Mutating an antibody Fv against a DUF2513 domain-containing protein

The target is a DUF2513 domain-containing protein from Rhodobacterales, and the sequence used here may be just one domain of it.

Target sequence: MKRSLDLIREILIAIEDYEPERISSLQTLSPKDFSGTEAENYHHIKMLRDAGLIDLAGQPLLSGDFPISGMTMSGHDFLDAIRDQGVWDKTKNRLSKAGGWTLDLVLAVAKEELKRRLGLGLQDL

The binder is an antibody Fv of 230 residues, with one heavy and one light variable domain.

Starting design: VH: QVQLVQSGAEVKKPGASVKVSCKASGYISNLHSSHWVRQAPGQGLEWMGRILPALDIAKYAPRLQDRVTMTRDTSTSTVYMELSSLRSEDTAVYYCARNNPEGAMYYWGQGTTVTVSS VL: DVVMTQSPLSLPVTLGQPASISCKSSQSVANPFGMDFLHWFQQRPGQSPRRLIYKVSNRSSGVPDRFSGSGSGTDFTLKISRVEAEDVGVYYCMQDRYDPETFGQGTRLEIK

Backbone model:
């Protein structure tokens, strides 16, 4: 299954809106509703759990849905670095030149681009 | 408890567009898809499409995909369905429906009658 | 598209007697884990649809236990053990395994 940077960002954006205090029952994330194929979406949700960016309330259900606990602190930090579309577009462009990526590399490149936008990165030398 | 409240009845001429709103009262997760289902007079139910409010991702029935647009405004807990190039065959009651954690279309709006006549 | 075919389309029933509605899909509505994405809705006269049963056999909150669902693969059944006057209406099966999501034609239940 090929990994998609845009699908990773999409899933994190969706989970950020989760509000456990306001929900009377367990909520789920349905692989059916994202932009990839159901199989792609299912496996990307598993990858985000395994990478420690999201927190699930148990095993995937027989429906294929994932019970959600929320986003981890690492997930929030990751999303904050890539939320801005301009930062994200430049991050993806730089990663394409590297010929591959890891989540750590994505985060590192995104943080540098965010610092440039805030006027911090070039001035910290 | 959650209620879905839809905008009022509409009378349109052929070739016009209609936009129906569906506002959720109470707390409902933006991770639960919102659907639009229509019912022509004396007929069964026809699924038009769904939107995931958290991401503004919509998927449409192929028969309608060239004419239907679904959008949302999460700040007002409202979803919208717009149908363009109206014809007499589009005369129907239009329902919004929303999933719960168990799945398919647990919450239903009261319906919005759209009449297309010359 | 997955075609959902209900039978009968008209179902006159005597109060207190059982009722059974068949729904057949043109292809399996199961996911890779074997969960069938088949649901039942009731529409009483002049009302919005109401979800009765989800994923074949699970009753939605507030649905009386006289309603039950069964089946697998392509063949599904809704049963009402003892029909009551408030059960009058149209019953739809629906699948959401594949897009477009599709409903059966409806079964009109009436009291004789």
């Amino acid at each position: 299954m090929k990994r998609s940077l845009d699908l990773i960002r999409e899933i994190l954006i969706a989970i950020e809106d989760y509000e456990p205090e306001r929900i009377s029952s367990l909520q789920t994330l349905s692989p059916k509703d994202f932009s990839g194929t159901e199989a792609e979406n299912y496996h990307h949700i598993k990858m985000l759990r395994d990478a420690g960016l999201i927190d699930l309330a148990g095993q995937p259900l027989l429906s294929g849905d994932f019970p959600i606990s929320g986003m981890t602190m690492s997930g929030h930090d990751f999303l904050d670095a890539i939320r801005d579309q301009g930062v994200w577009d430049k991050t993806k462009n730089r990663l394409s030149k590297a010929g591959g990526w890891t989540l750590d590399l994505v985060l590192a490149v995104a943080k540098e681009e965010l610092k440039r936008r805030l006027g911090l990165g070039l001035q910290d030398l | 408890q959650v209620q879905l409240v839809q905008s009022g009845a509409e009378v349109k001429k052929p070739g016009a567009s209609v936009k129906v709103s569906c506002k959720a009262s109470g707390y409902i997760s933006n991770l639960h898809s919102s659907h639009w289902v229509r019912q022509a007079p004396g007929q069964g139910l026809e699924w038009m499409g769904r939107i995931l409010p958290a991401l503004d991702i919509a998927k449409y029935a192929p028969r309608l995909q060239d004419r239907v647009t679904m959008t949302r405004d999460t700040s007002t807990s409202t979803v919208y369905m717009e149908l363009s190039s109206l014809r007499s065959e589009d005369t129907a009651v239009y329902y919004c429906a929303r999933n719960n954690p168990e799945g398919a279309m647990y919450y239903w709006g009261q319906g919005t009658t759209v009449t297309v006549s010359s | 598209d997955v075609v959902m075919t209900q039978s009968p389309l008209s179902l006159p029933v005597t109060l207190g007697q059982p009722a059974s509605i068949s729904c057949k899909s043109s292809q399996s509505v199961a996911n890779p884990f074997g969960m069938d994405f088949l649901h039942w809705f009731q529409q009483r006269p002049g009302q919005s649809p109401r979800r009765l049963i989800y994923k074949v056999s699970n009753r939605s909150s507030g649905v009386p236990d006289r309603f039950s669902g069964s089946g697998s693969g392509t063949d599904f059944t809704l049963k009402i053990s003892r029909v009551e006057a408030e059960d009058v209406g149209v019953y739809y099966c629906m699948q959401d395994r594949y897009d477009p999501e599709t409903f059966g034609q409806g079964t009109r239940l009436e009291i004789k």

Numbering runs sequentially along each chain, without an antibody numbering scheme. The site on the target combines helices and loops. The helices contribute E10, I13 and A14, the oppositely charged neighbours K32 and D33, and E38 and Y42. The loops contribute Y18, R22, L26 to L29, F34 to G36 and L61 to G64, among others. At the start, heavy CDR-H1 and CDR-H2 meet target residues from E10 to F34, light CDR-L1 lies against the loop around target L62, and light CDR-L3 reaches target K32 and E38.

All structures here are computational predictions, and every outcome is calculated from the modelled interface rather than measured. Each step mutates the current lead, the best design up to that point, and is compared with it.

Step 1. Against the target, the heavy R50N variant is predicted to perform far worse than the current lead, which is the starting design. Heavy R50, in CDR-H2, forms a salt bridge with target D33 and a hydrogen bond to the backbone of target K32, although it also lies near that lysine's positive charge. With asparagine, the complex cannot be modelled reliably, so there are no new contacts to read. A short, neutral amide probably lacks both the reach and the charge for this job. The arginine stays.

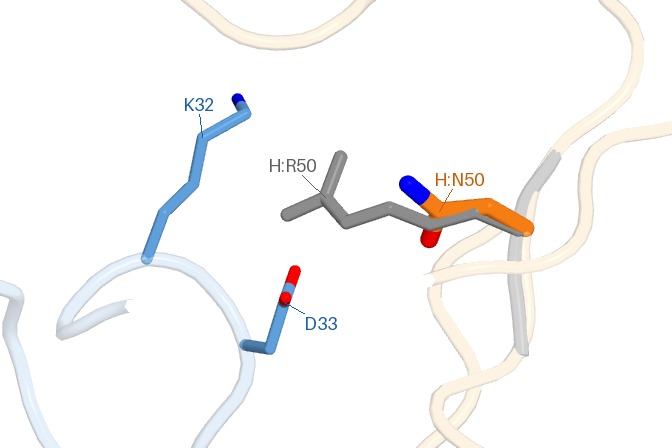
Heavy R50N is overlaid on the earlier pose beside target K32 and D33, with the old side chain in gray, the new one in orange and target residues in blue. Each close-up shows one of several predicted models, with close polar atoms joined by dashes; only those that persist from model to model count as bonds in the text.

Step 2. The predicted effect of heavy L52E on binding is strongly detrimental. This CDR-H2 leucine rests against target D33 and F34, whereas the glutamate variant finds no dependable placement on the target. The likely trouble is that a carboxylate would sit next to the acidic D33 while offering the aromatic F34 a poor nonpolar partner. The leucine is kept.

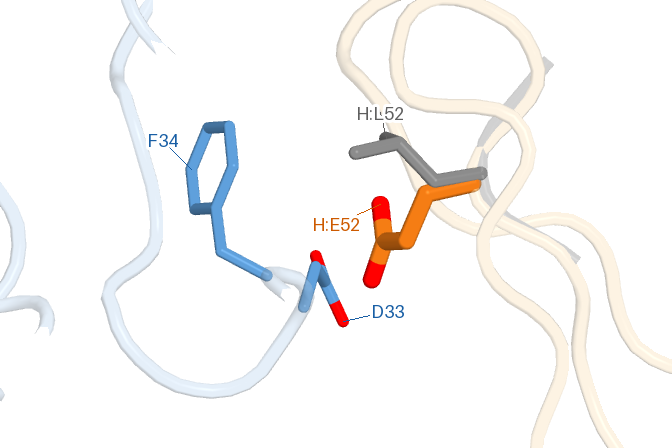
Heavy L52E is superimposed on the earlier pose, with target D33 and F34.

Step 3. If heavy L55R + light M35L is applied to the binder, binding is expected to stay about flat. Heavy L55, in CDR-H2, touches target E10, I13, A14 and F34. Arginine keeps only the I13 and A14 contacts and brings its charge close to target R9. In CDR-L1, light L35 lies against target L62 and S63 just as the methionine does. The pair is tolerated, though the separate effects cannot be untangled, and neither mutation is carried forward.

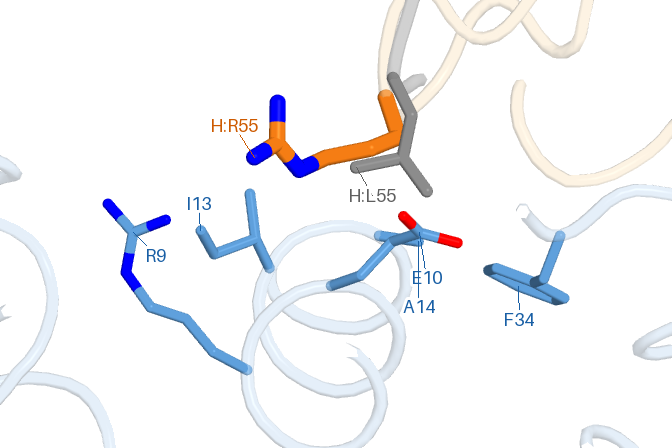
Heavy L55R is shown with target R9, E10, I13, A14 and F34.

Step 4. Here is the call for light N31L: predicted binding is sharply down. This CDR-L1 asparagine hydrogen-bonds to the backbone of target L62 and S63. Leucine is similar in size, but its side chain cannot form hydrogen bonds, and the variant's position on the target becomes uncertain. I infer that the amide helps hold CDR-L1 in register with this target loop. The asparagine remains.

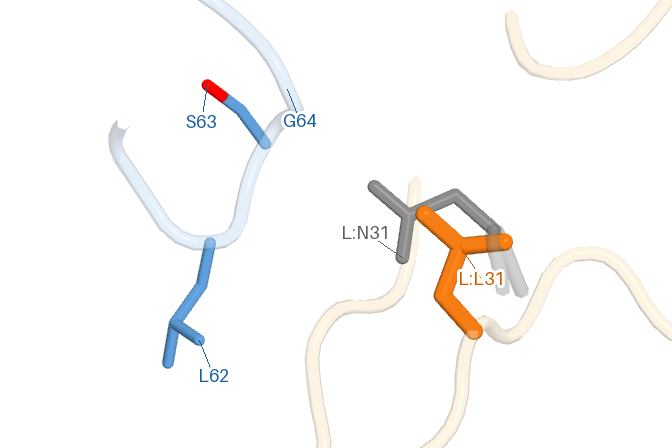
Light N31L is laid over the earlier pose next to target L62, S63 and G64.

Step 5. Heavy H32Q is a gain for predicted binding. The histidine, in CDR-H1, only grazes target Q27, and the glutamine grazes both Q27 and T28. A flexible amide may suit this polar stretch of loop better than a ring does, but such faint contacts do not really explain the gain. The variant becomes the current lead.

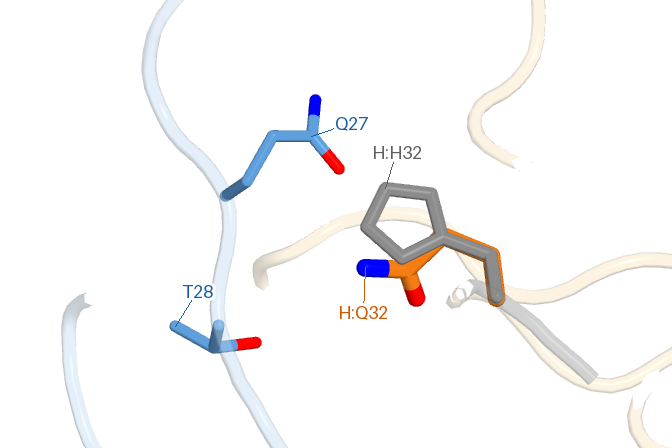
Heavy H32Q appears beside target Q27 and T28.

Step 6. Against the target, the heavy K59N variant is computed to perform far worse than the current lead. The lysine extends from CDR-H2 to form hydrogen bonds with the backbone of target K32 and F34. The asparagine variant gives no trustworthy model of the complex. Asparagine can also donate hydrogen bonds, so the missing ingredient is probably length, positive charge or both. The lysine is retained.

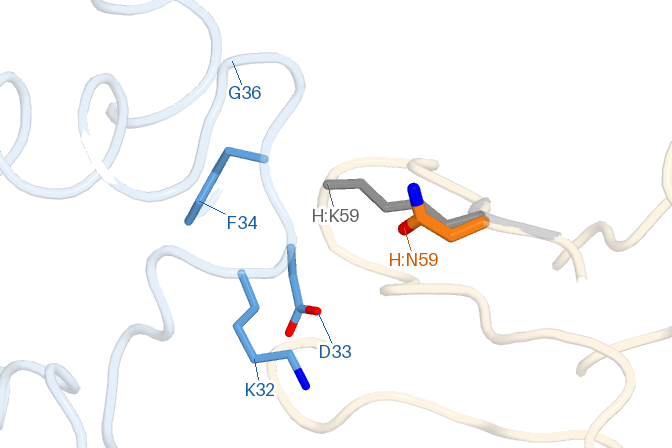
Heavy K59N is overlaid on the earlier pose with target K32, D33, F34 and G36.

Step 7. The modelled effect of heavy I57T on binding is roughly neutral. In the current lead this CDR-H2 isoleucine sits against target E10, while the smaller threonine merely brushes target E10 and S35. Elsewhere, heavy S29 loses its contact with target Q27, and heavy K59 loses its hydrogen bond to the target K32 backbone. These losses seem to cost little, but nothing is gained and the mutation is set aside.

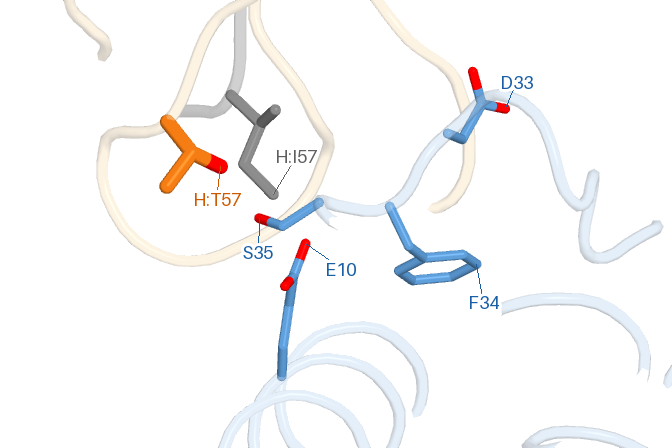
Heavy I57T is shown among target E10, D33, F34 and S35.

Step 8. If heavy L31R + light M35Y is applied, binding is predicted to fall steeply. Heavy L31, in CDR-H1, makes nonpolar contact with target A14 and L29, and light M35 lies against target L62. The double mutant cannot be placed with any certainty. A charge forced into a nonpolar patch is a plausible cause, but so is a bulky ring crowding the target loop, and neither mutation is tested alone. Both are dropped.

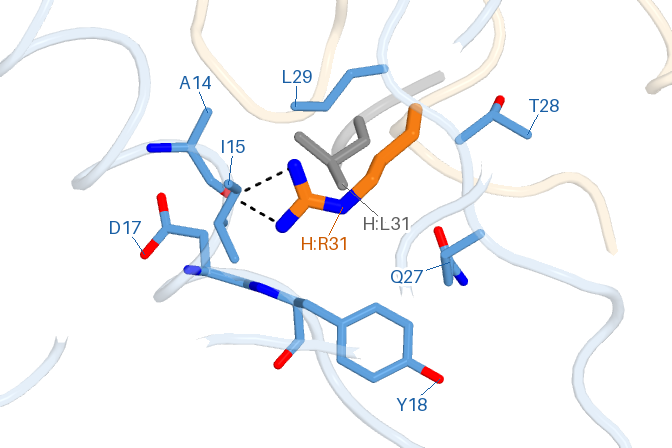
Heavy L31R is shown with target A14, I15, D17, Y18, Q27, T28 and L29.

Step 9. The call for light F33N is that predicted binding is about flat. The CDR-L1 phenylalanine contacts target Y42, L62 and G64. Asparagine keeps only the L62 contact but adds a hydrogen bond to that residue's backbone, and heavy P101 in CDR-H3 comes to rest on target L26. The new interactions may offset the loss of the ring. The current lead is unchanged.

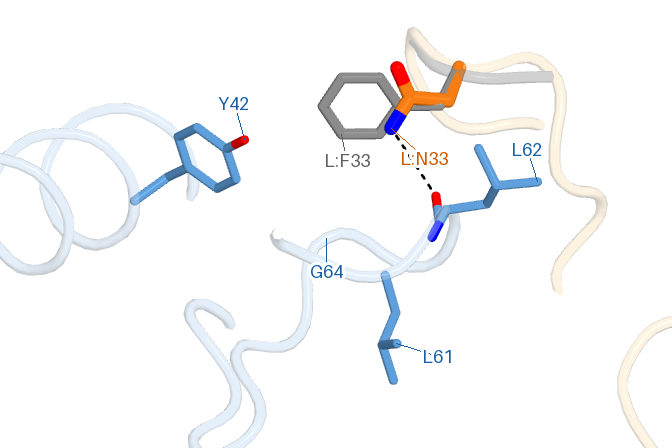
Light F33N appears with target Y42, L61, L62 and G64.

Step 10. Heavy L55A is a gain for modelled binding. The leucine spreads over target E10, I13, A14 and F34, whereas alanine touches only A14, so the improvement comes with less contact at this position. Together with step 3, where arginine also gives up some of these contacts, this suggests that the leucine's packing is dispensable. A small side chain may let CDR-H2 settle more comfortably against the helix, though the contacts do not show that. The mutation joins heavy H32Q in the current lead.

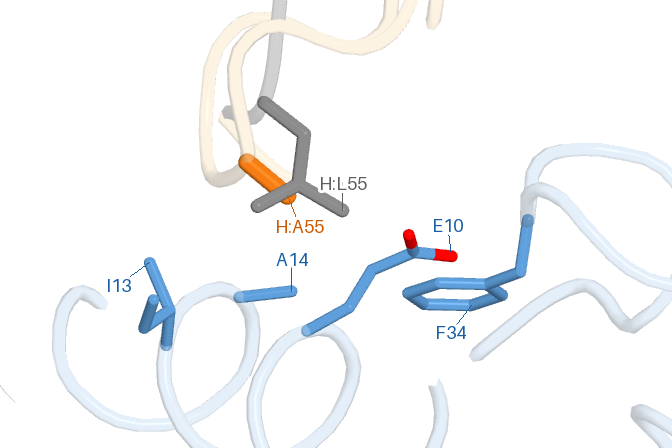
Heavy L55A is drawn with target E10, I13, A14 and F34.

Step 11. Against the target, the heavy S33A variant is predicted to perform on par with the current lead. The CDR-H1 serine hydrogen-bonds to target D33, which alanine, lacking the hydroxyl, hardly reaches. Meanwhile heavy Q32 picks up a hydrogen bond to target T28, which may compensate. The serine's bond does not look essential, but the mutation is not adopted.

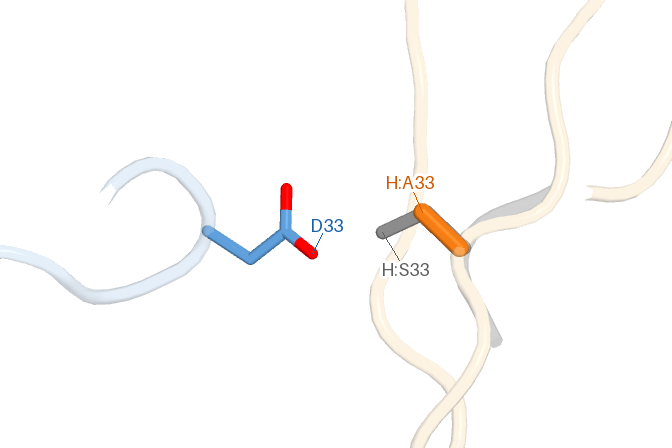
Heavy S33A is shown beside target D33.

Step 12. The computed effect of heavy A104P on binding is essentially neutral. Neither alanine nor proline makes a persistent contact with the target from this CDR-H3 position. Proline restricts the backbone, and the loop apparently accommodates that without benefit to the interface. The alanine stays.

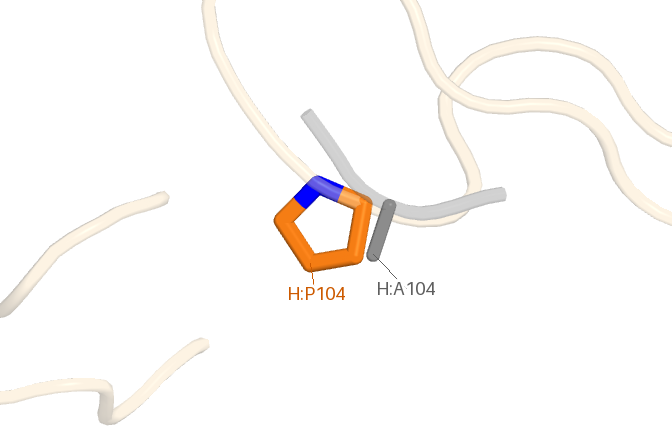
Heavy A104P is shown with no target residue near enough to draw.

Step 13. If heavy R50T is applied, binding is expected to drop a long way. Threonine has no lasting contact with the target, so the salt bridge to target D33 and the hydrogen bond to the K32 backbone both disappear. The surrounding contacts shift too: heavy Q32 bonds to the backbone of target T28, heavy L52 meets target S35 and heavy P53 meets target D33. At the same time, heavy S29 loses its bond to target Q27, and heavy L31 and A55 both leave target A14. Read with step 1, this suggests that the arginine helps position the heavy-chain loops as a whole. It is kept.

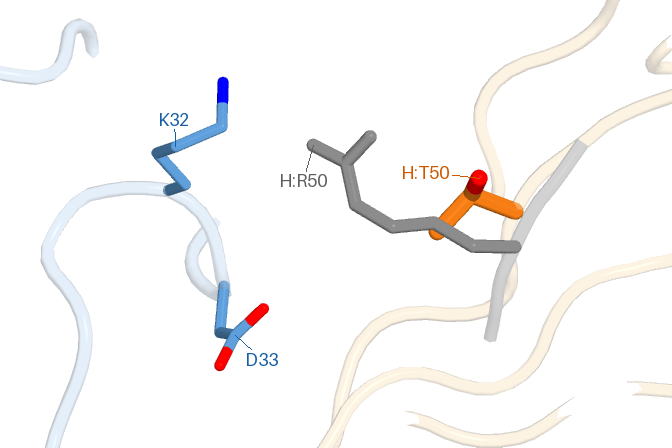
Heavy R50T appears next to target K32 and D33.

Step 14. Here is the call for light F37M + light K55Q: predicted binding is up. Light M37, in CDR-L1, rests on target S63 as the phenylalanine does, and light residue 55, in CDR-L2, only skims S63 as either lysine or glutamine. Elsewhere, heavy Q32 gains a hydrogen bond to target T28, while light F33 loses contact with target L62 and light M35 with target S63. A more flexible side chain or the removal of a charge might ease the fit, but the contacts offer no clear explanation, and neither mutation can be credited alone. Both enter the current lead.

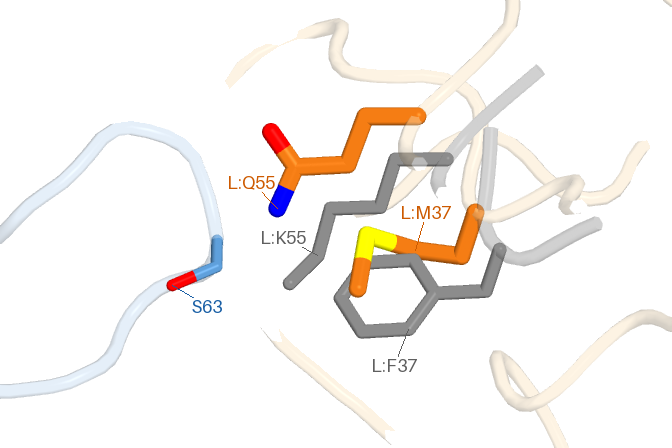
Light F37M + light K55Q is shown with target S63.

Step 15. Light F33M is about binding-neutral in the prediction. The phenylalanine now lies against target Y42 and G64, and methionine trades these for target L62. As in step 9, a replacement that touches L62 does about as well as the ring, so the position does not seem to require an aromatic residue. The current lead keeps its phenylalanine.

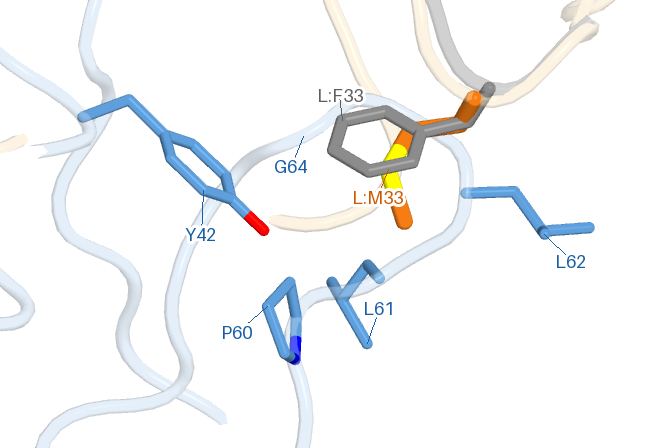
Light F33M is drawn among target Y42, P60, L61, L62 and G64.

Step 16. Against the target, the heavy S33N variant is predicted to perform worse than the current lead. Asparagine preserves the hydrogen bond to target D33, but its neighbours change partners. Heavy Y27 gains a hydrogen bond to target E19 and heavy A54 touches target D17, while heavy S29 and Q32 lose their bonds to target Q27 and T28. Since alanine is tolerated here in an earlier lead, I suspect that the extra bulk nudges CDR-H1 out of place. The serine remains.

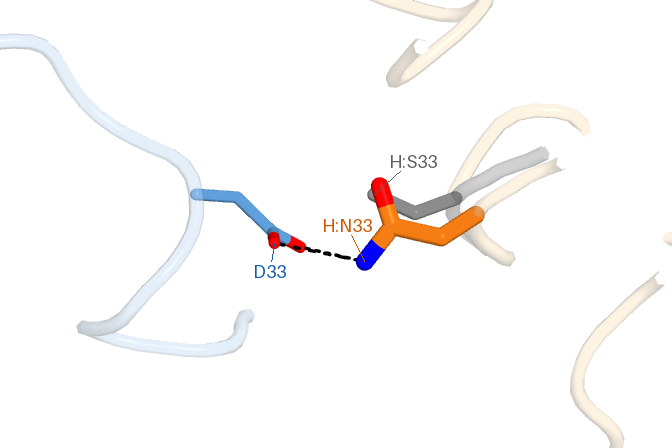
Heavy S33N is shown next to target D33.

Step 17. The predicted effect of heavy Y27E + heavy R50W on binding is severely detrimental. In the current lead, heavy Y27 in CDR-H1 lies against target R22, and heavy R50 holds target D33 and the K32 backbone. No reliable complex emerges for the double mutant. Loss of the arginine is the natural suspect after steps 1 and 13, although the glutamate's share is unknown. Neither mutation is kept.

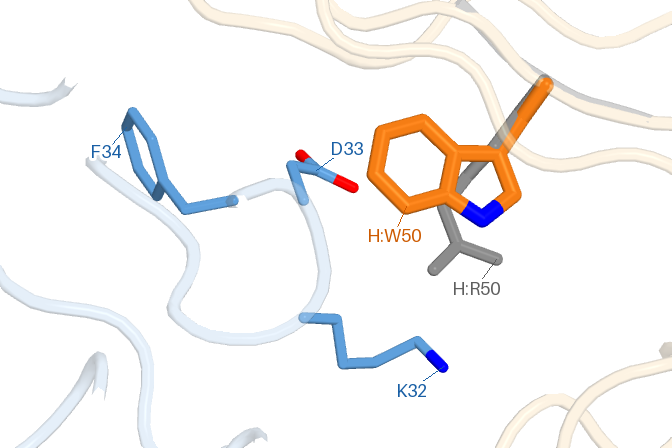
Heavy R50W is superimposed on the earlier pose with target K32, D33 and F34.

The best design overall is the lead from step 14, carrying heavy H32Q + heavy L55A + light F37M + light K55Q. Its predicted binding is far better than that of the starting design, and its interface is modelled with confidence.

Final design: VH: QVQLVQSGAEVKKPGASVKVSCKASGYISNLQSSHWVRQAPGQGLEWMGRILPAADIAKYAPRLQDRVTMTRDTSTSTVYMELSSLRSEDTAVYYCARNNPEGAMYYWGQGTTVTVSS VL: DVVMTQSPLSLPVTLGQPASISCKSSQSVANPFGMDMLHWFQQRPGQSPRRLIYQVSNRSSGVPDRFSGSGSGTDFTLKISRVEAEDVGVYYCMQDRYDPETFGQGTRLEIK

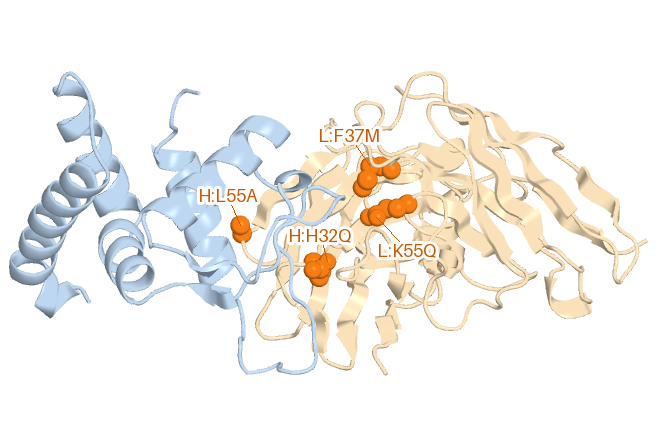
The whole final complex is shown with the target in pale blue, the binder in pale orange and the side chains that differ from the start as orange spheres.

What the predictions favor above all is a polar grip on target K32, D33 and F34. That means long, positively charged side chains in CDR-H2: arginine at heavy 50 for the salt bridge, and lysine at heavy 59 for the backbone. Leucine at heavy 52 supplies nonpolar contact alongside them. A second apparent anchor is asparagine at light 31, bonded to the backbone of target L62 and S63. In the final model, heavy L31 also covers target A14 and Y18, and light R97 pairs with target E38, though neither position is tested on its own.

Around these anchors, the predictions favor glutamine at heavy 32 near target T28, a small alanine at heavy 55, and methionine at light 37 together with glutamine at light 55. Heavy 33 does best when small, as serine or alanine, while light 33, heavy 57 and heavy 104 tolerate the replacements tried. The changes they argue against are short neutral residues at heavy 50 or 59, an acid at heavy 52, a nonpolar replacement at light 31, added bulk at heavy 33, and the combination heavy L31R + light M35Y.